# Side-chain swaps in a minibinder against ribosomal protein uL14

The target was large ribosomal subunit protein uL14 from Nitrososphaerota.

Target sequence: MGGARSKGSKGVEDFKPYITRSIPVGARIVCADNSGAKIIEIVNVHQHKTRTSRLPAASVGDFCNVVVKKGPAELRKQIHGAVIIRQKYAVHRPNGVRVQFEDNAGVLITPEGEMKGTDIKGPVASEVTEKWPRVANLAKMVV

Starting binder sequence: PSYKEMMLAIYGLSGEESIKRVLLLDLETGDVEVELKNGKIIAWRVLELRMREEGDFVVFNIKLRDRGEKEDHRVRIELPKHLVREQLRKIN

The predicted pose of the binder on its target:
């Protein structure tokens, strides 16, 4: 059963391989949506509670708090939620496939999962489309 | 293997968890259309595909564009050779 495990009806687990968290707090990444934000900076990464990681960093599919570094003044005045949709460090998939994107990128999203933009530029990692339905709805290229 | 076979192997292996099937692969235009497992249909264009072997992997460097965009995007995909061989057997 490769990277997936099933224990019948109740014991089914989502067996997800660990994706290297390569985008540290303080990193500036592309904002790929059409919200007006162009560059966002990671301030915090949610759900970073593993004992194996002392430094907060993000990977594709992670929800982060960010600040807008390039974009409209109204967006730059506040902290936003964002989801990472691409990373430069290769994503290792359970079947041995590796996918590497040309940049680190995210899109602005509320904690409720609503996107601020209505459009996403460029490819979105398939891992993101599994976790974030609203991102999946707007993705035009999934890799 | 043909360009078509390699593209089908790429989408069968790299998109396995999200792609249900390939609906269109137009070798002249590079157009790709896939149905995702959630039923959504998405489409883009492959502008460039370069393939080489590196150790136990077949490495693809792909240039993509959504048909409504002006910017190109590059993705590198490394497929284990044994999986490529198995996938090509399935589509032939």
């Amino acid at each position: 059963m490769g990277g997936a495990r099933s224990k019948g009806s109740k014991g089914v687990e989502d067996f997800k391989p660990y994706i290297t968290r390569s985008i540290p707090v303080g990193a500036r990444i592309v904002c790929a949506d059409n919200s007006g934000a162009k560059i966002i900076e990671i301030v915090n990464v949610h759900q970073h509670k593993t004992r194996t990681s002392r430094l907060p960093a993000a990977s594709v599919g992670d929800f982060c708090n960010v600040v807008v570094k390039k974009g409209p003044a109204e967006l730059r005045k506040q902290i936003h939620g964002a989801v990472i949709i691409r990373q430069k460090y290769a994503v290792h998939r359970p079947n041995g496939v590796r996918v590497q994107f040309e940049d680190n990128a995210g899109v602005l999203i509320t904690p409720e999962g609503e996107m601020k933009g209505t459009d996403i530029k460029g490819p979105v990692a398939s891992e993101v489309t599994e976790k974030w339905p609203r991102v999946a709805n707007l993705a035009k290229m999934v890799v | 293997p043909s360009y078509k076979e390699m593209m089908l192997a790429i989408y069968g292996l790299s998109g396995e968890e999200s792609i249900k099937r390939v609906l269109l692969l137009d070798l002249e235009t590079g157009d790709v259309e896939v149905e995702l497992k959630n039923g959504k249909i998405i489409a883009w264009r492959v502008l460039e595909l370069r393939m080489r072997e590196e150790g136990d992997f077949v490495v693809f460097n792909i240039k993509l564009r959504d048909r409504g965009e002006k910017e190109d995007h590059r993705v590198r995909i490394e497929l284990p050779k044994h999986l490529v061989r198995e996938q090509l057997r399935k589509i032939n």

All structures and binding effects described here were predicted by computation, and none was measured in a laboratory.

## E16N, F57Q and V75S

For the E16N/F57Q/V75S mutant, predicted binding deteriorated, and the starting design remained the incumbent. Binder loop residue 16 traded a hydrogen bond to target Asn95 for packing on Val97. In the binder's strands, Phe57 had rested on target Arg98 and Val75 on target Val143, whereas their polar replacements only grazed the target. Lost nonpolar packing was a plausible cause, but the whole binder also shifted, and no swap could be blamed alone.

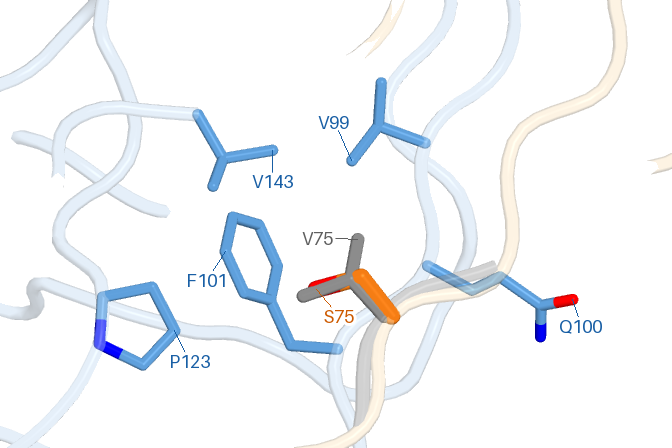
V75S, with the old side chain in gray, the new one in orange, and target residues including Gln100, Pro123 and Val143 in blue. Throughout, dashed lines are the polar contacts of just the one model drawn; the text counts only contacts that most of the models share.

## S18R

The S18R mutant was expected to bind more avidly than the incumbent, and replaced it. Both serine and arginine at this loop position lay against target Ser126, so the local contact did not explain the gain. Elsewhere, binder Glu69 exchanged a hydrogen bond to the target Gly122 backbone for a salt bridge with target Lys140, and binder Ile42 lost its packing on target Met141. The benefit may have been indirect.

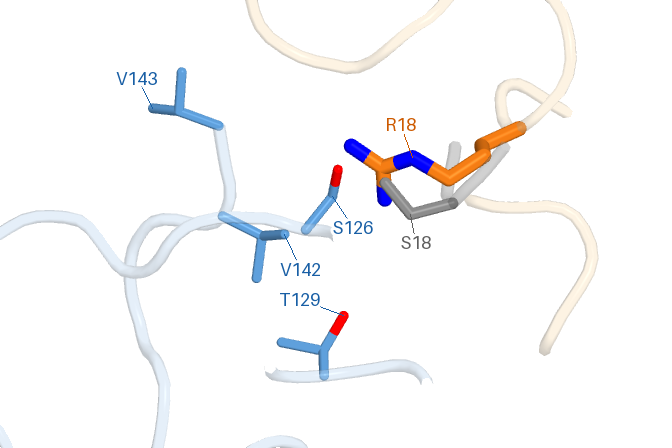
S18R beside target Ser126, Thr129, Val142 and Val143.

## L13Q and E69D

With L13Q and E69D, the modelled association weakened, and neither swap was kept. Leu13, in the binder's first helix, had packed against target Val143, while glutamine only brushed target Asn95 and Val97. Binder Asp69 kept the negative charge but lost the salt bridge to target Lys140, presumably for lack of reach. Either loss could have contributed.

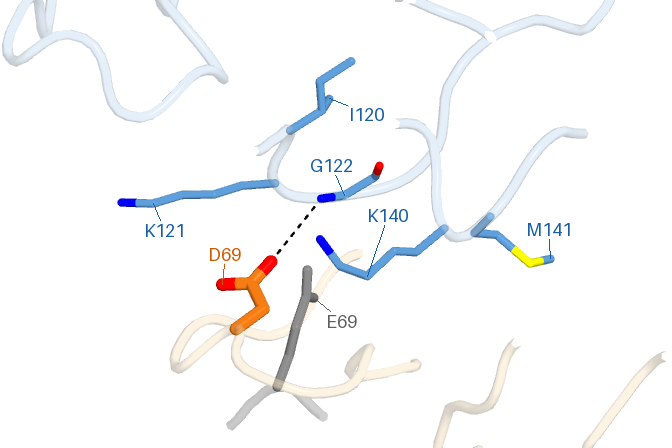
E69D near target Lys121, Gly122 and Lys140.

## V75L

For the V75L mutant, computed binding persisted about unchanged, so valine stayed. In the binder's fifth strand, leucine leaned on target Phe101 in place of Val143. One hydrophobic contact apparently compensated for the other.

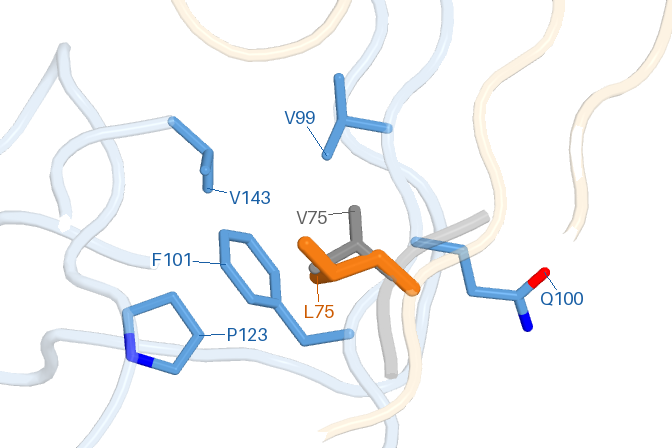
V75L among target Phe101, Pro123 and Val143.

## E69D and P80L

The E69D/P80L mutant was predicted to bind less avidly than the incumbent and was set aside. Shortening binder residue 69 again removed the salt bridge to target Lys140. Binder Pro80 had fitted against Gly96 and Val97 on a target strand, but leucine retained only the Gly96 contact. The costs of the two swaps could not be separated.

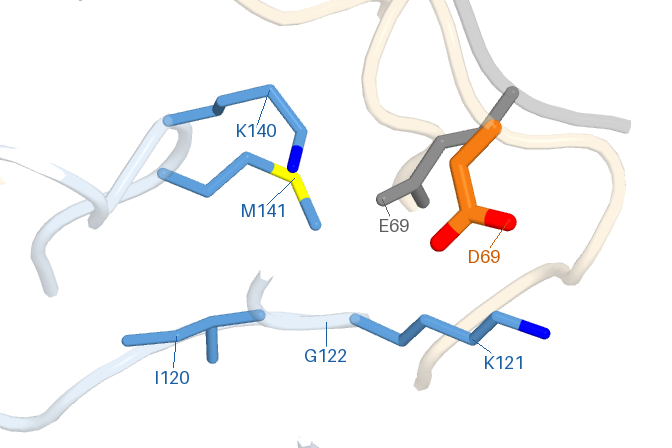
E69D with target Lys121, Gly122, Lys140 and Met141.

## R76P and E78D

With R76P and E78D, the predicted association deteriorated sharply, and the incumbent stood. Both positions lay where the binder's fifth strand paired with a target strand. Their backbone hydrogen bonds to target Gln100 and Arg98 survived, as did the salt bridge from residue 78 to Arg98. Only the packing of binder Pro80 on target Val97 was lost, which hardly accounted for so large a decline. Proline and aspartate both suit strands poorly, so they may have strained the pairing.

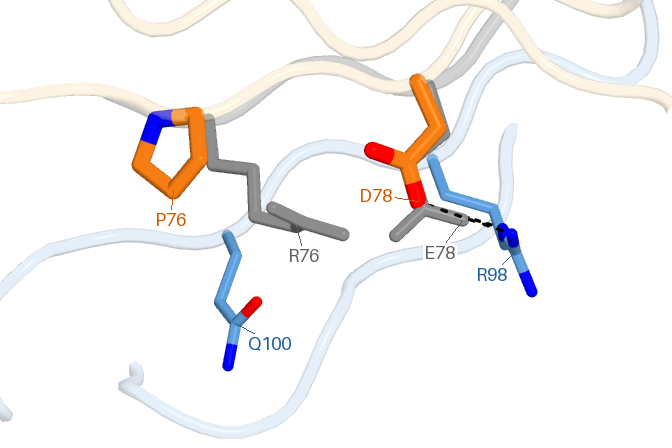
R76P and E78D opposite target Gln100 and Arg98.

## A43Y, R74S and P80Y

For the A43Y/R74S/P80Y mutant, modelled binding worsened, and all three swaps were dropped. Tyr43, in the binder's third strand, scarcely reached the target, much like the alanine before it. Binder Ser74 gained backbone hydrogen bonding with target Glu102, while binder Tyr80 lost the proline's contact with target Val97. Leucine at position 80 had lost the same contact, suggesting that the compact proline ring fitted best, although neither swap was tested alone.

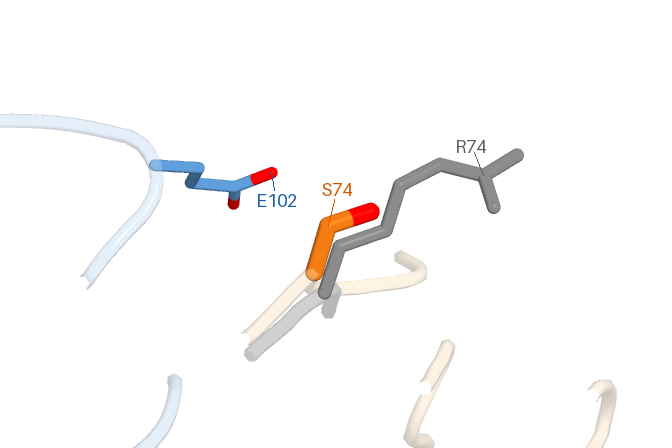
R74S next to target Glu102.

## R18I and F57Y

The R18I/F57Y mutant was expected to bind less tightly than the incumbent and was not adopted. Binder Ile18 still touched target Ser126, and binder Tyr57 added a hydrogen bond to target Arg98 while preserving the packing there. The contacts therefore left the decline unexplained.

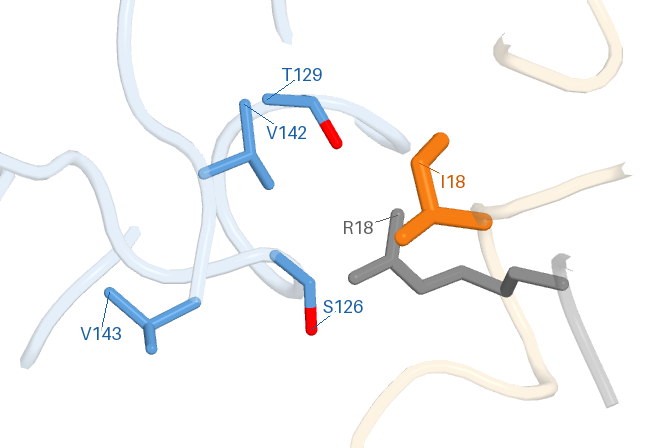
R18I near target Ser126, Thr129, Val142 and Val143.

## L13V

With L13V, the computed association probably weakened, so leucine was retained. Valine gave up the contact with target Val143 and only skimmed target Asn95 and Val97. As with glutamine earlier, this suggested that the helix position needed a side chain that was both nonpolar and long enough to reach.

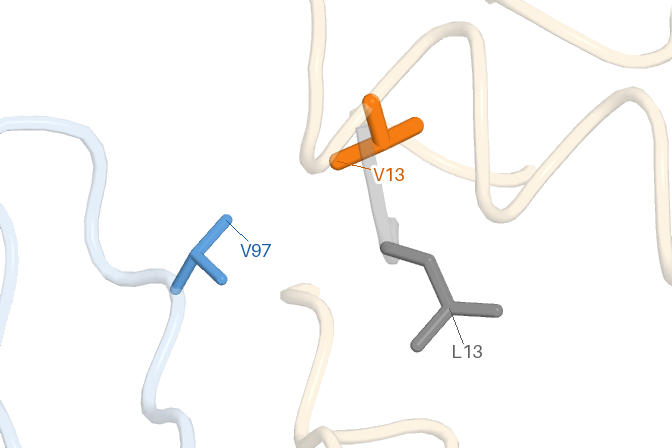
L13V near target Val97, with the old binder laid onto the new pose.

## R18M and F57I

For the R18M/F57I mutant, predicted binding fell steeply, leaving the incumbent in place. Binder Met18 lay against target Thr129 instead of Ser126, and binder Ile57 made no lasting contact. A flat aromatic ring can stack on arginine, so losing Phe57 from target Arg98 may have been costly, although the loss of binder Arg18 could also have mattered.

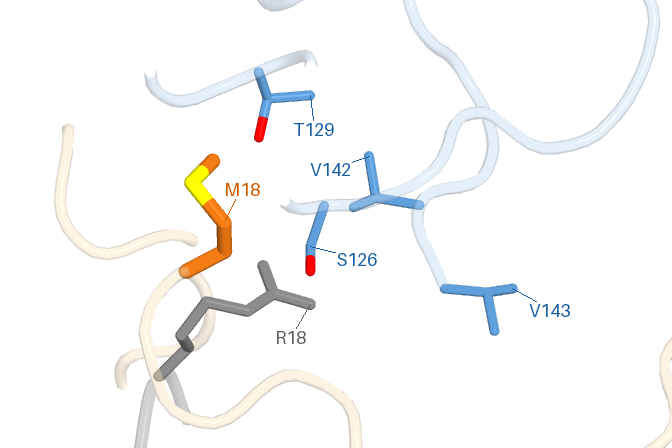
R18M alongside target Ser126 and Thr129.

## V75Q

The V75Q mutant was predicted to bind less avidly than the incumbent and was discarded. Like leucine, glutamine contacted target Phe101 instead of Val143. Because leucine had been tolerated, the likelier problem was a polar amide in largely hydrophobic surroundings.

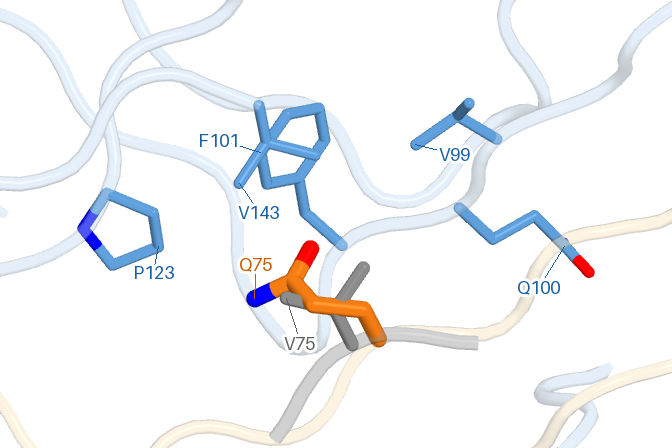
V75Q among target Val99, Phe101, Pro123 and Val143.

## I42Q, E69K and R74K

With I42Q, E69K and R74K, the modelled association improved, and all three joined S18R in the incumbent. In the binder's third strand, Gln42 formed a hydrogen bond to the target Val142 backbone, which the isoleucine side chain could not offer. Binder Lys74 packed against target Glu102 and bonded to it through its own backbone, where arginine had made only glancing contact. Binder Lys69 lost the salt bridge to target Lys140 and found no stable partner. That bridge was thus dispensable here, perhaps because the new hydrogen bonds outweighed it.

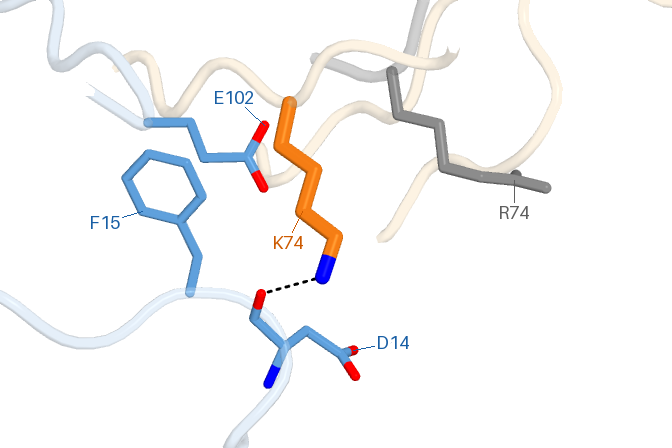
R74K with target Asp14, Phe15 and Glu102.

## D66I and K74E

For the D66I/K74E mutant, computed binding strengthened, and both swaps were carried forward. Asp66, in the binder's fourth strand, had rested on target Lys140, whereas isoleucine settled against target Gly122, Pro123 and Met141. Binder Glu74 kept the backbone hydrogen bond to target Glu102 but lost the packing, and binder His73 gained a hydrogen bond to that same residue. Covering a nonpolar patch with isoleucine was a plausible source of the gain, though D66I was not isolated.

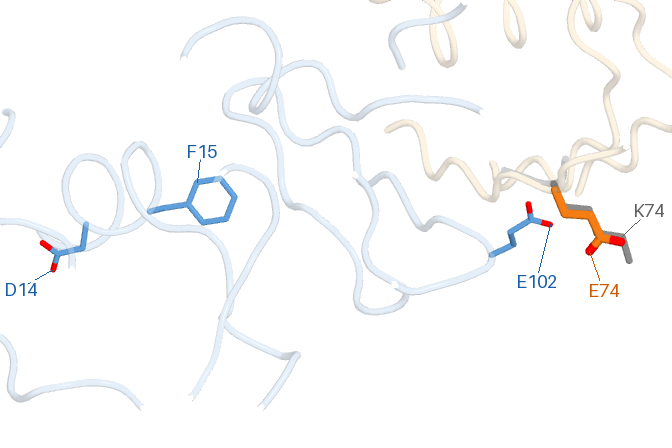
K74E with target Asp14, Phe15 and Glu102.

## V75I

The V75I mutant was expected to bind about as well as the incumbent, which kept its valine. In this background, binder Val75 made only faint contact with the target. Isoleucine reached target Pro123 and Val143, and binder Arg18 gained packing on target Val142, but the added contacts brought no clear benefit.

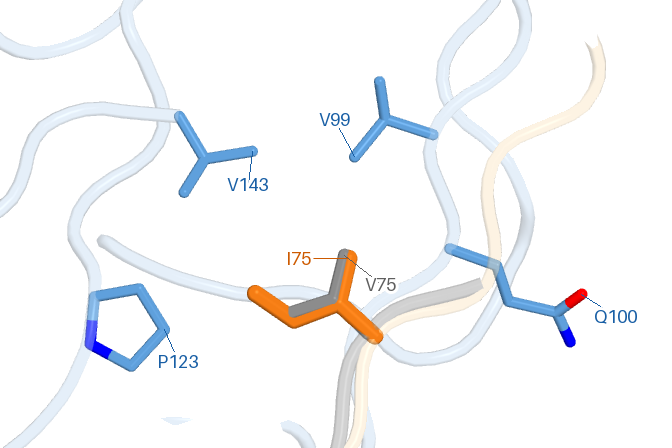
V75I beside target Val99, Gln100, Pro123 and Val143.

## L13W and K40W

With L13W and K40W, the predicted association deteriorated severely, and the pair was rejected. Binder Leu13 had nestled against target Met141 and Val143, and binder Lys40 had donated a hydrogen bond to the target Ala136 backbone. The mutant could not be placed reliably on the target, so its contacts were unknown. One or both tryptophans may have been too bulky.

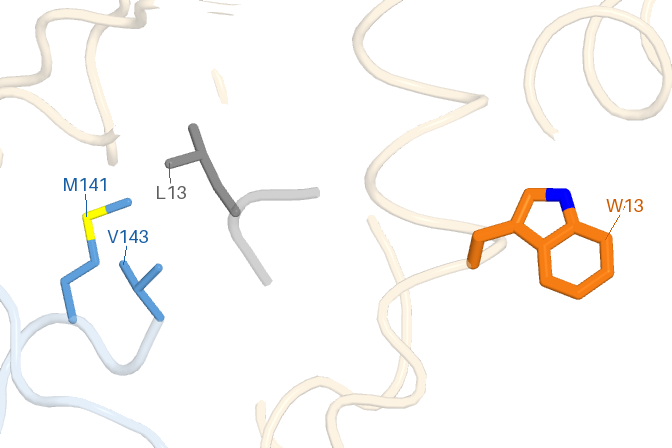
L13W near target Met141 and Val143, with the mutant laid onto the earlier design's pose.

## R18I and K40A

For the R18I/K40A mutant, modelled binding was far weaker, and the incumbent was retained. Binder Arg18 and Lys40 had formed hydrogen bonds to the target backbone at Val142 and Ala136, respectively. Ile18 merely lay against target Ser126 and Val142, Ala40 had no persistent contact, and binder Leu13 lost its packing on target Met141. Removing both long, positively charged donors probably left those backbone carbonyls without binder partners.

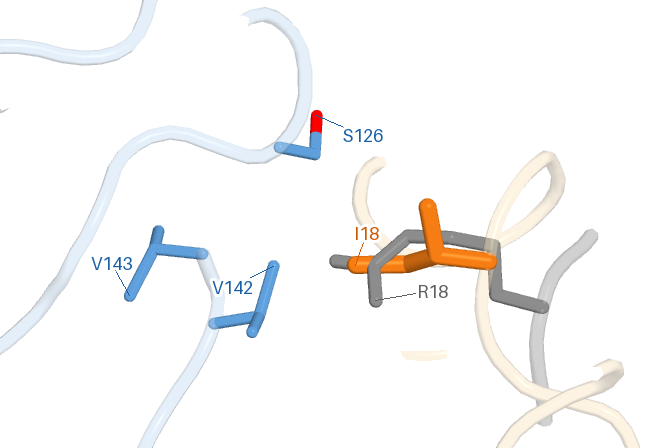
R18I beside target Ser126, Val142 and Val143.

## S18R, I42Q, D66I, E69K and R74E combined

The best design in the series carried these five swaps and was predicted, with a confidently modelled interface, to bind far better than the starting design.

Final binder sequence: PSYKEMMLAIYGLSGEERIKRVLLLDLETGDVEVELKNGKIQAWRVLELRMREEGDFVVFNIKLRIRGKKEDHEVRIELPKHLVREQLRKIN

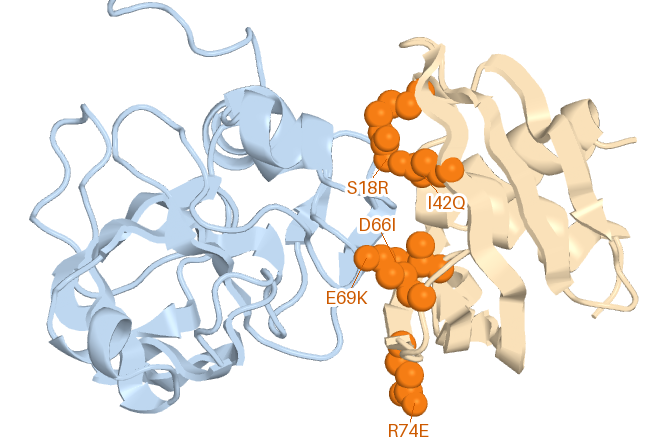
The final complex, with the target in pale blue, the binder in pale orange, and side chains that differ from the start as orange spheres.

The predictions favored a binder strand paired with the target's Gly96–Gln100 strand, through backbone hydrogen bonds from binder Arg76 and Glu78. Target Arg98 was met by the acidic Glu78 and the aromatic Phe57 of the binder, and target Val97 by binder Leu79 and Pro80. Binder His73 and the backbone of residue 74 engaged target Glu102, with either charge tolerated at position 74.

They also favored medium-sized hydrophobic side chains at binder positions 13, 64 and 66, which surrounded target Met141 together with binder Trp44. Binder position 75 accepted valine, leucine or isoleucine. Long hydrogen-bond donors, namely binder Arg18, Lys40 and Gln42, suited the target backbone at Ala136 and Val142. Binder Lys69 ultimately paired with target Asp119, although it lay close to the like charge of target Lys140.

Among single swaps, the predictions disfavored a polar side chain at binder position 75 and probably a shorter one at 13. Combined swaps, with less certain attribution, argued against poor strand formers at 76 and 78, tryptophans at 13 and 40, and removal of the ring at 57, the proline at 80 or the donors at 18 and 40.